Design review of a nanobody against a bacterial anti-sigma factor antagonist

An exposed tyrosine on one of the target's helices marks this site, with an extended strand beside it and several glutamates nearby. The target is a bacterial anti-sigma factor antagonist, possibly a single domain of it, and the binder is a 125-residue nanobody.

Target sequence: MREFEINLEPLSPEVTLIHVAGWLDAHTFEYMEQTVNNLFAEGKSRLAIDLSQVEYISSAGAGVFIGSLATAHEKGGNIVLMNPTEPVKEVFDMLGLSQVFTFAQTKPAALTALKAAK

Starting nanobody: QVQLVESGGGSVQAGGSLRLSCAASGQFSLVLSMGWFRQAPGKEREGVAALNRIPTDTYYADSVKGRFTVSLDNAKNTVYLQMNSLKPEDTALYYCAAQNSFRLKRFDEKKVDYWGQGTQVTVSA

A model of the two together, with the target as the first chain:
């Protein structure tokens, strides 16, 4: 089991990439939520979230993304998800979340999707 | 990027106190953890104290527990190290460090993204 980790990377002055690793569940979802809320408070509303190292996600973990997307939209930004593993994508599909998020496979694609949003 | 500037070092007699400051500037929103390392002459650099900004947790080396306190002033983007009951073995060059990462209960030197230039602390017997 990979240890839970969050890492922040600037993709541009306006766009922040959030790398998440390990399990995003009832024990860890609040760290993710607080990280995103702090970025919003500091004026960063255009976010890419790399899910390629997330091994497991619960309903509670997935729920963070809906609230965060709504807040990003309120602030004129957006959230793009990157490279979820197959199990993680299945959870998003089962919860009806796959049609509300844009997915990207590369940093340039994520940047393009985030720059197009208002 | 993030720039870190330490201040507050100096000389003090054993039993005394000093407060170090580390002001962060630049893209502070990228910083998830901050802390202090020290290097005494002829020794390897070691971790002293650290905190995560999100959530705020603190970590201390065993040698400083109960004597040192790390804290953060978010309004000033400044981390502090309050050093009490200082001992001659605390004499070292103290470095501020910052990471773009959050790990539960860890502040790993190999993961430091930004370093300050250091401030000297000298404790005389």
């Amino acid at each position: 089991m990979r240890e839970f980790e969050i890492n922040l990377e600037p993709l541009s002055p306006e766009v922040t990439l959030i790398h998440v690793a390990g399990w995003l569940d009832a024990h860890t979802f609040e760290y993710m939520e607080q990280t995103v809320n702090n970025l919003f408070a500091e004026g960063k509303s255009r976010l890419a979230i790399d899910l390629s190292q997330v091994e497991y996600i619960s309903s509670a973990g997935a729920g963070v993304f809906i609230g965060s997307l709504a807040t990003a939209h309120e602030k004129g930004g957006n959230i793009v998800l990157m490279n979820p593993t197959e199990p993680v994508k299945e959870v998003f599909d089962m919860l009806g979340l796959s049609q509300v998020f844009t997915f990207a496979q590369t940093k340039p694609a994520a940047l393009t999707a985030l720059k197009a949003a208002k | 990027q993030v720039q870190l500037v330490e201040s507050g070092g100096g000389s003090v007699q054993a039993g005394g106190s000093l407060r170090l400051s580390c002001a962060a500037s630049g893209q502070f929103s990228l910083v998830l953890s901050m802390g202090w390392f020290r290097q005494a002459p002829g020794k390897e650099r070691e971790g002293v104290a650290a905190l995560n900004r999100i959530p705020t947790d603190t970590y201390y080396a065993d040698s400083v527990k109960g004597r040192f306190t790390v804290s953060l002033d978010n309004a000033k983007n400044t981390v502090y190290l309050q050093m009490n009951s200082l001992k001659p073995e605390d004499t070292a060059l103290y470095y501020c460090a910052a990471q773009n990462s959050f790990r539960l209960k860890r502040f790993d030197e190999k993961k430091v993204d930004y370093w300050g230039q250091g401030t000297q602390v000298t404790v005389s017997a």

Structures and outcomes alike are computed, so each verdict reflects a predicted interface and not an assay. Residues are numbered sequentially along each chain, not by an antibody scheme.

That tyrosine is Tyr31. At the start, the binder's CDR3 leans on it and lies along the target's strand, pairing backbones with Ile6 and Leu8. CDR2 meets the helix, and CDR1 reaches both elements. Each variant is built on, and compared with, the best design so far, called the template.

1. L32V shortens a CDR1 leucine that packs against the target's Ile6 and Leu8. The variant scores below the template, and no reliable binding pose emerges. Valine is still hydrophobic, but it probably lacks the reach to meet these two strand side chains.

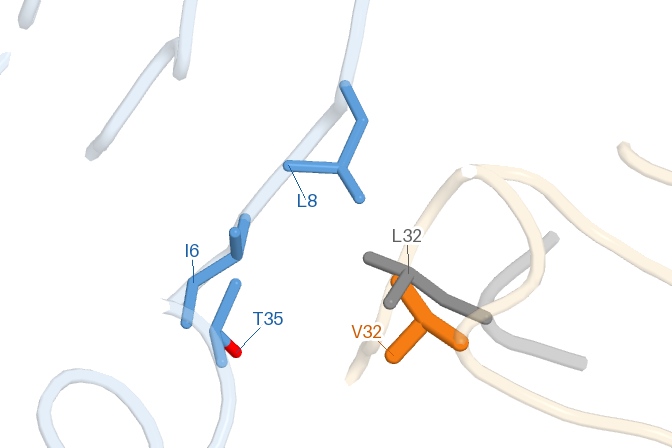
L32V beside the target's Ile6, Leu8 and Thr35, with the old side chain gray, the new one orange and target residues blue. These views use one predicted model apiece and draw its polar contacts as dashes; a bond that most other predictions lack is treated as absent in the text.

2. L32Q and F102L change the same leucine and a CDR3 phenylalanine that rests on the target's Phe4, Ile6 and Tyr31. The pair scores level with the template, which stays in place. The binder's Gln32 keeps contact with Leu8 and hydrogen-bonds to the target's Thr35. Its Leu102 retains the Tyr31 contact and the backbone bond to Ile6, but gives up packing on Phe4 and Ile6. Elsewhere, binder residues Asp57 and Ser101 gain hydrogen bonds to the target's Tyr31 and Glu5, respectively. New polar contacts may offset the lost packing.

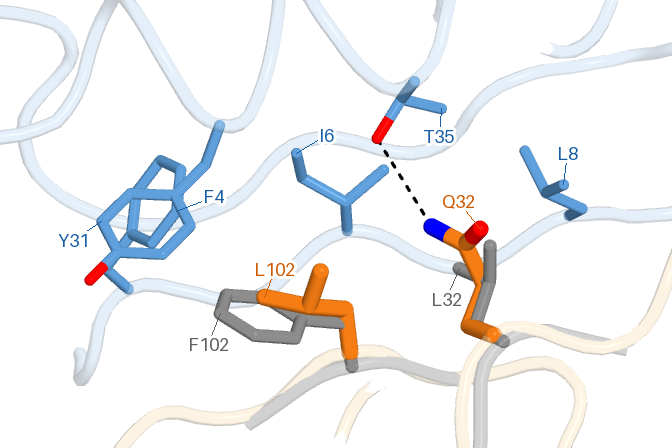
F102L and L32Q with the target's Phe4, Ile6, Leu8, Tyr31 and Thr35.

3. L32G removes the binder side chain that sits on the target's Ile6 and Leu8. This scores far below the template, with no dependable pose. Glycine likely leaves a gap over the strand and may also loosen CDR1.

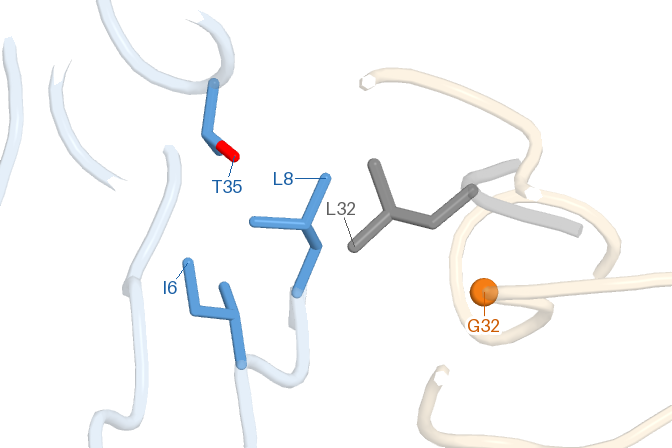
L32G near the target's Ile6, Leu8 and Thr35.

4. R53F replaces a CDR2 arginine that forms a salt bridge with the target's Glu42, while L104V trims a CDR3 leucine lying against the target's Tyr31. Together they score far below the template, and the binder cannot be placed with confidence. Lost charge pairing, shorter reach or both could be responsible.

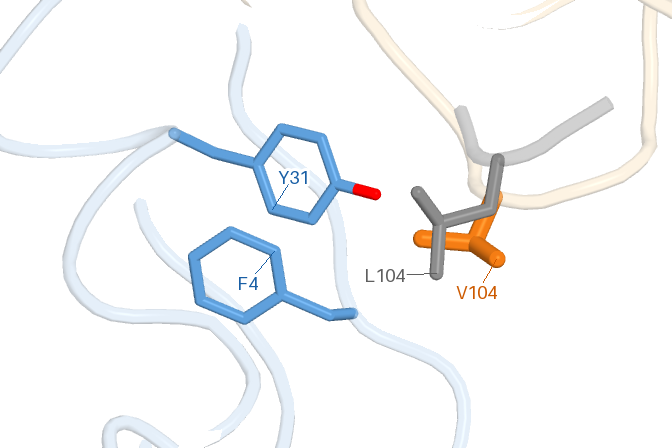
L104V with the target's Phe4 and Tyr31.

5. S101Q and R103Y alter two CDR3 residues along the target's strand: the serine touches Asn7, and the arginine lies against Glu5 and forms a salt bridge with it. The result scores far below the template. The pose is too uncertain to read contacts from. Glutamine may crowd the strand, and tyrosine cannot supply the positive charge, but this pair does not separate those effects.

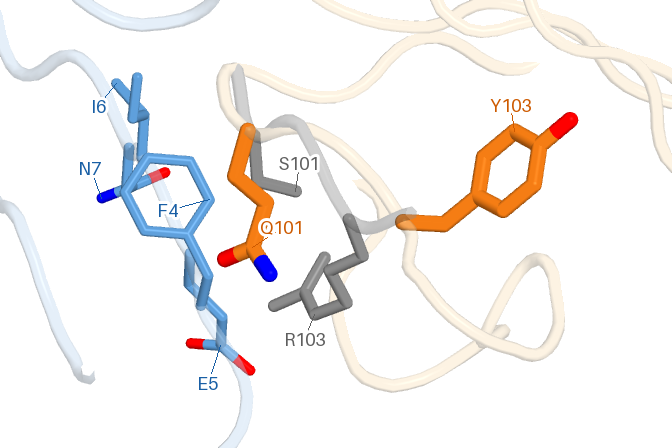
S101Q and R103Y along the target's Phe4, Glu5, Ile6 and Asn7.

6. S101D puts an acid in place of the binder serine touching the target's Asn7, and R106Y replaces the arginine paired with the target's Glu3. The variant scores far below the template and lacks a credible pose. Both mutations make CDR3 less positive, which plausibly suits this acidic stretch poorly.

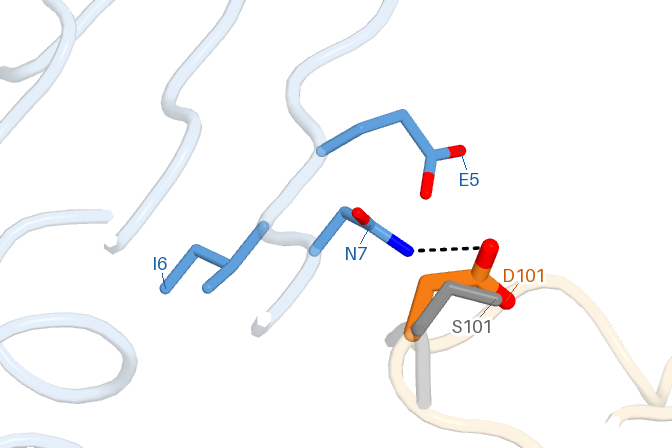
S101D next to the target's Glu5, Ile6 and Asn7.

7. R53M and R103H replace the binder arginines that pair with the target's Glu42 and Glu5, respectively. The combination scores below the template, again without a trustworthy pose. Methionine is uncharged and histidine mostly so at neutral pH, so weaker electrostatic attraction is a reasonable explanation, though neither mutation can be singled out.

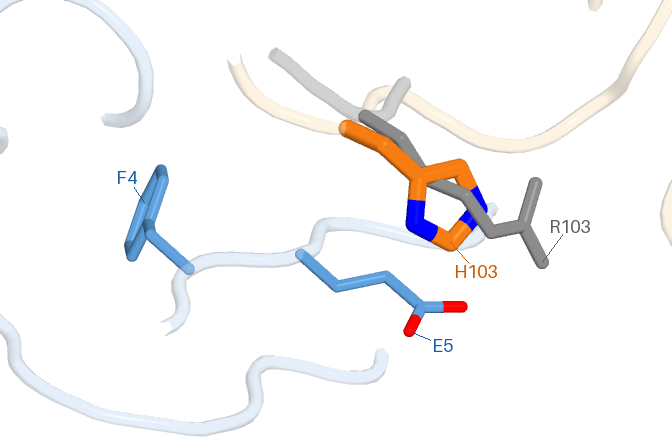
R103H with the target's Phe4 and Glu5.

8. R103Y is now tested alone, replacing the binder arginine that contacts and neutralizes the target's Glu5. It scores far below the template, and the pose is unresolved. This mutation is therefore enough to produce a drop like that of variant 5, which leaves the effect of S101Q unknown. A long, flexible, positive side chain probably fits this acidic surface better than a neutral ring.

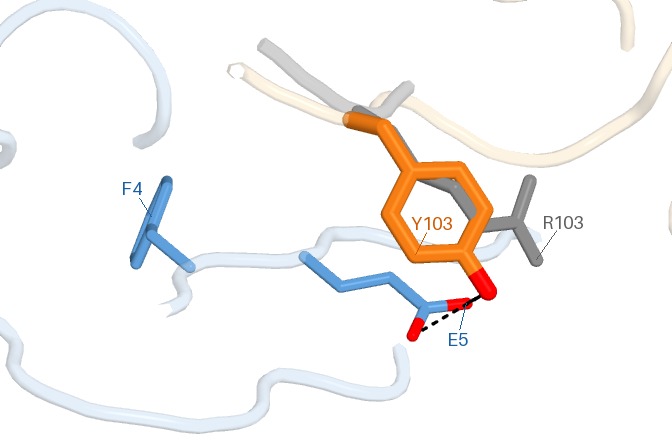
R103Y beside the target's Phe4 and Glu5.

9. S101P and L104F change the binder serine on the target's Asn7 and the leucine on its Tyr31. Far below the template is where this pair scores, with no secure placement of the binder. Proline could distort the backbone between the two residues that pair with the target's strand, and phenylalanine could be too bulky beside Tyr31. Either remains possible.

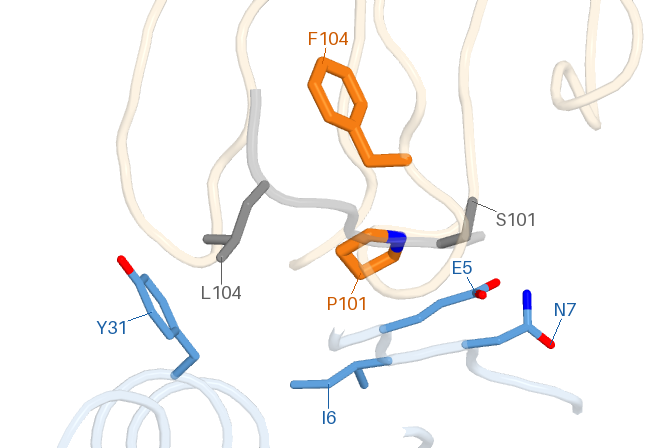
S101P and L104F, laid onto the earlier design's pose, with the target's Glu5, Ile6, Asn7 and Tyr31.

10. L32K introduces a lysine where the binder's leucine meets the target's Ile6 and Leu8. It scores far below the template and yields no convincing pose. Lysine has the length, but burying its charge against hydrophobic side chains is probably costly. Taken with the valine, glycine and glutamine variants, this suggests that the position needs sufficient reach without a charge.

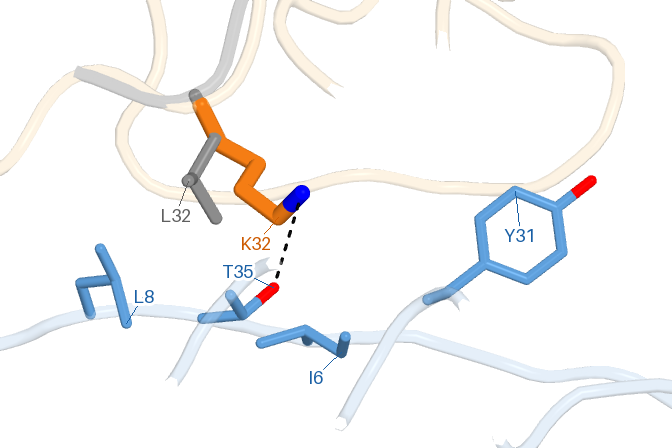
L32K among the target's Ile6, Leu8, Tyr31 and Thr35.

11. N100R and S101T change neighboring CDR3 residues: the asparagine shares a backbone hydrogen bond with the target's Leu8, and the serine touches its Asn7. The variant scores far above the template and takes its place. The binder's Arg100 keeps the backbone pairing, adds another hydrogen bond to the Leu8 backbone and packs against that residue. Its Thr101 contacts the target's Glu5 and hydrogen-bonds to Asn7. Threonine favors an extended backbone, so the pair may secure the strand pairing through both shape and added bonds. The credit belongs to the two jointly.

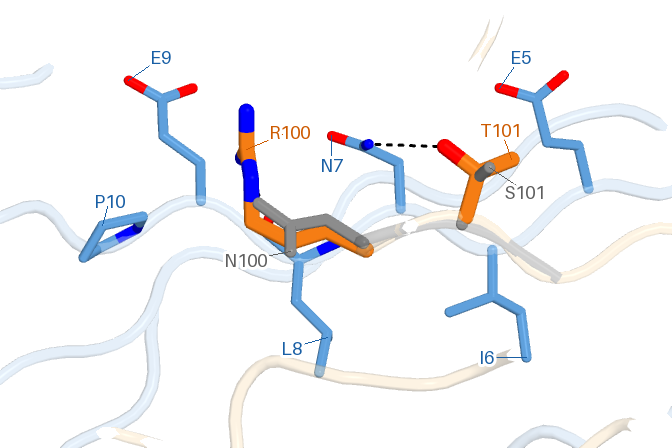
N100R and S101T along the target's strand from Glu5 to Pro10.

12. P55L replaces a CDR2 proline that touches the target's Tyr31. This scores above the template and is carried forward. Leucine spreads across the target's Glu30, Tyr31 and Gln34. Nearby, the binder's Ile54 trades contact with Asn38 for Tyr31, its Asp57 hydrogen-bonds to Tyr31, and its Arg53 gains a hydrogen bond with Asn38 involving the backbone. A larger hydrophobic side chain and a freer backbone seem to let CDR2 settle more fully onto the helix.

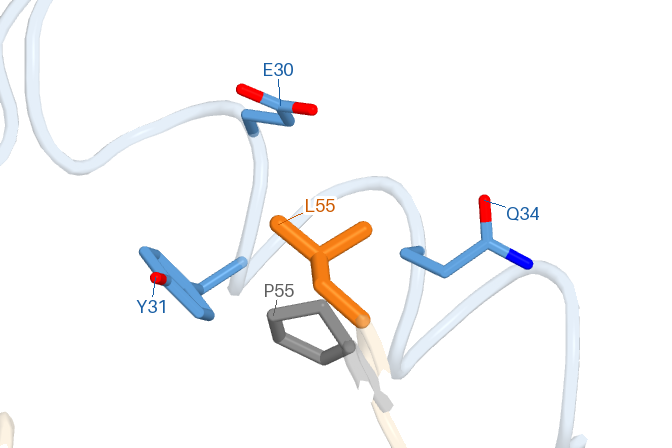
P55L against the target's Glu30, Tyr31 and Gln34.

13. S29Y enlarges a CDR1 serine that contacts the target's Glu42 and makes a backbone hydrogen bond with it. The variant scores above the template, so the tyrosine is kept. Its ring lies against the target's Leu39, Glu42 and Lys44. The earlier hydrogen bond disappears, as does the salt bridge from the binder's Arg53 to Glu42. Broader packing at the end of the helix apparently outweighs both losses.

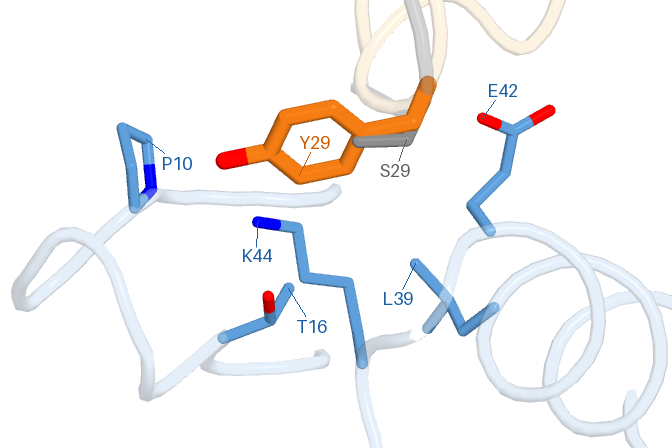
S29Y with the target's Pro10, Thr16, Leu39, Glu42 and Lys44.

14. R106K swaps one basic residue for another where CDR3 touches the target's Glu3 and forms a salt bridge with it. The variant scores on a par with the template and is not adopted. Lysine preserves both interactions, suggesting that either positive side chain can serve. The binder's Arg103 loses its salt bridge to the target's Glu5 at no evident cost, so that arginine's value may extend beyond one ion pair.

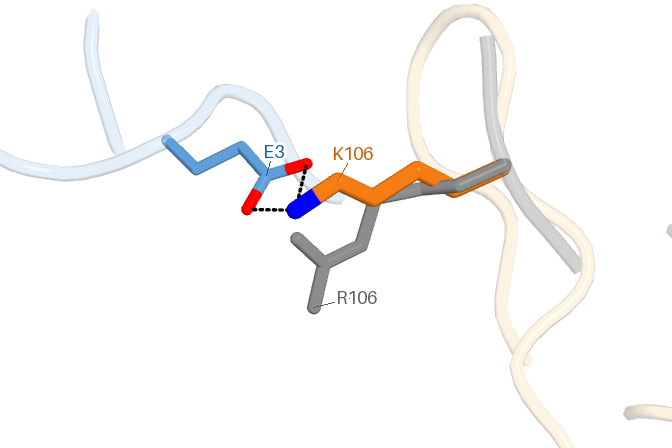
R106K beside the target's Glu3.

15. Y29H and R103H replace the binder tyrosine resting on the target's Leu39, Glu42 and Lys44, and the arginine that contacts Glu3 and forms a salt bridge with Glu5. The pair scores below the template. The binder's His29 no longer reaches Leu39, and His103 keeps only its packing on Glu5. Packing also disappears between its Leu104 and the target's Phe4, and between its Arg106 and Glu3, although the Arg53 salt bridge to Glu42 returns. Thinner contact at both ends of the interface is the likely cause, with each mutation's share unknown.

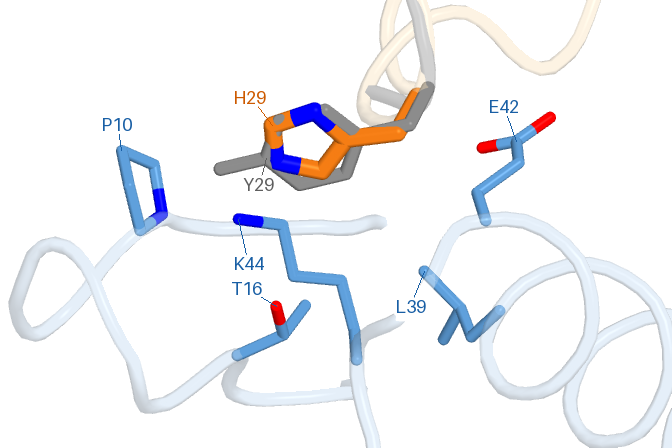
Y29H with the target's Pro10, Thr16, Leu39, Glu42 and Lys44.

16. I54F enlarges a CDR2 isoleucine on the target's Tyr31 and Gln34, while T101S removes a methyl group from the threonine that contacts Glu5 and hydrogen-bonds to Asn7. This variant scores below the template, which is retained. Phenylalanine meets the same two helix residues, but the binder's Leu55 loses them and its Arg53 loses the bond to the target's Asn38. Serine only grazes the strand. The ring may push CDR2 away, the serine may hold the strand less well, or both.

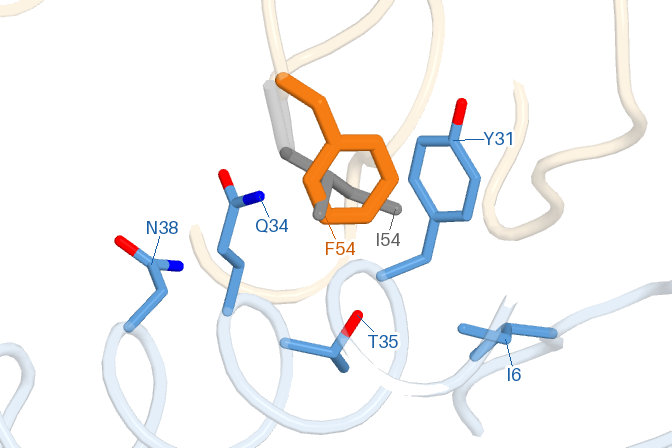
I54F with the target's Ile6, Tyr31, Gln34, Thr35 and Asn38.

The best design overall is variant 13, carrying S29Y, P55L, N100R and S101T. It scores far above the starting nanobody, and its interface is predicted with confidence.

Final nanobody: QVQLVESGGGSVQAGGSLRLSCAASGQFYLVLSMGWFRQAPGKEREGVAALNRILTDTYYADSVKGRFTVSLDNAKNTVYLQMNSLKPEDTALYYCAAQRTFRLKRFDEKKVDYWGQGTQVTVSA

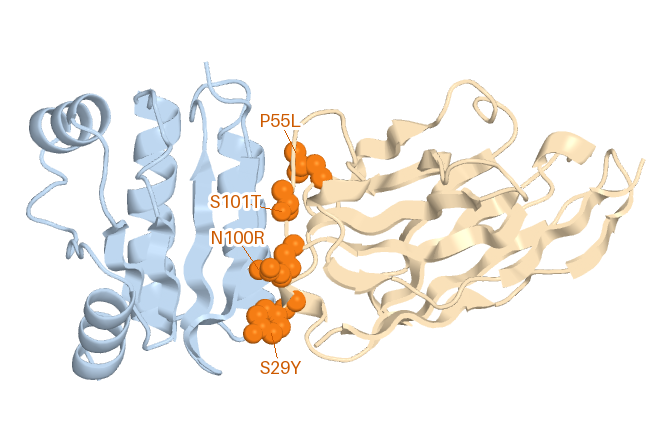
The whole final complex, with the target pale blue, the binder pale orange and the side chains that differ from the start as orange spheres.

The predictions favor a binder that pairs with the target's strand while covering the adjacent helix. Binder positions 100 and 102 supply the backbone bonds to Leu8 and Ile6, with Arg100 and Thr101 the preferred combination. Around the target's Tyr31, the favored arrangement is aliphatic side chains at binder positions 54, 55 and 104, phenylalanine at 102 and a hydrogen bond from Asp57. Leucine at 32 suits the target's Ile6 and Leu8, though glutamine is tolerated alongside F102L. Tyrosine at 29 covers the target's Leu39, Glu42 and Lys44. Facing the acidic Glu3 and Glu5, the predictions favor arginine at 103 and either arginine or lysine at 106.

They disfavor a short or charged side chain at binder position 32, and tyrosine at 103. Histidine at 29 or 103, glutamine, aspartate or proline at 101, phenylalanine at 54, tyrosine at 106 and the replacements tried at 53 and 104 appear only in lower-scoring pairs, so the case against each is less certain.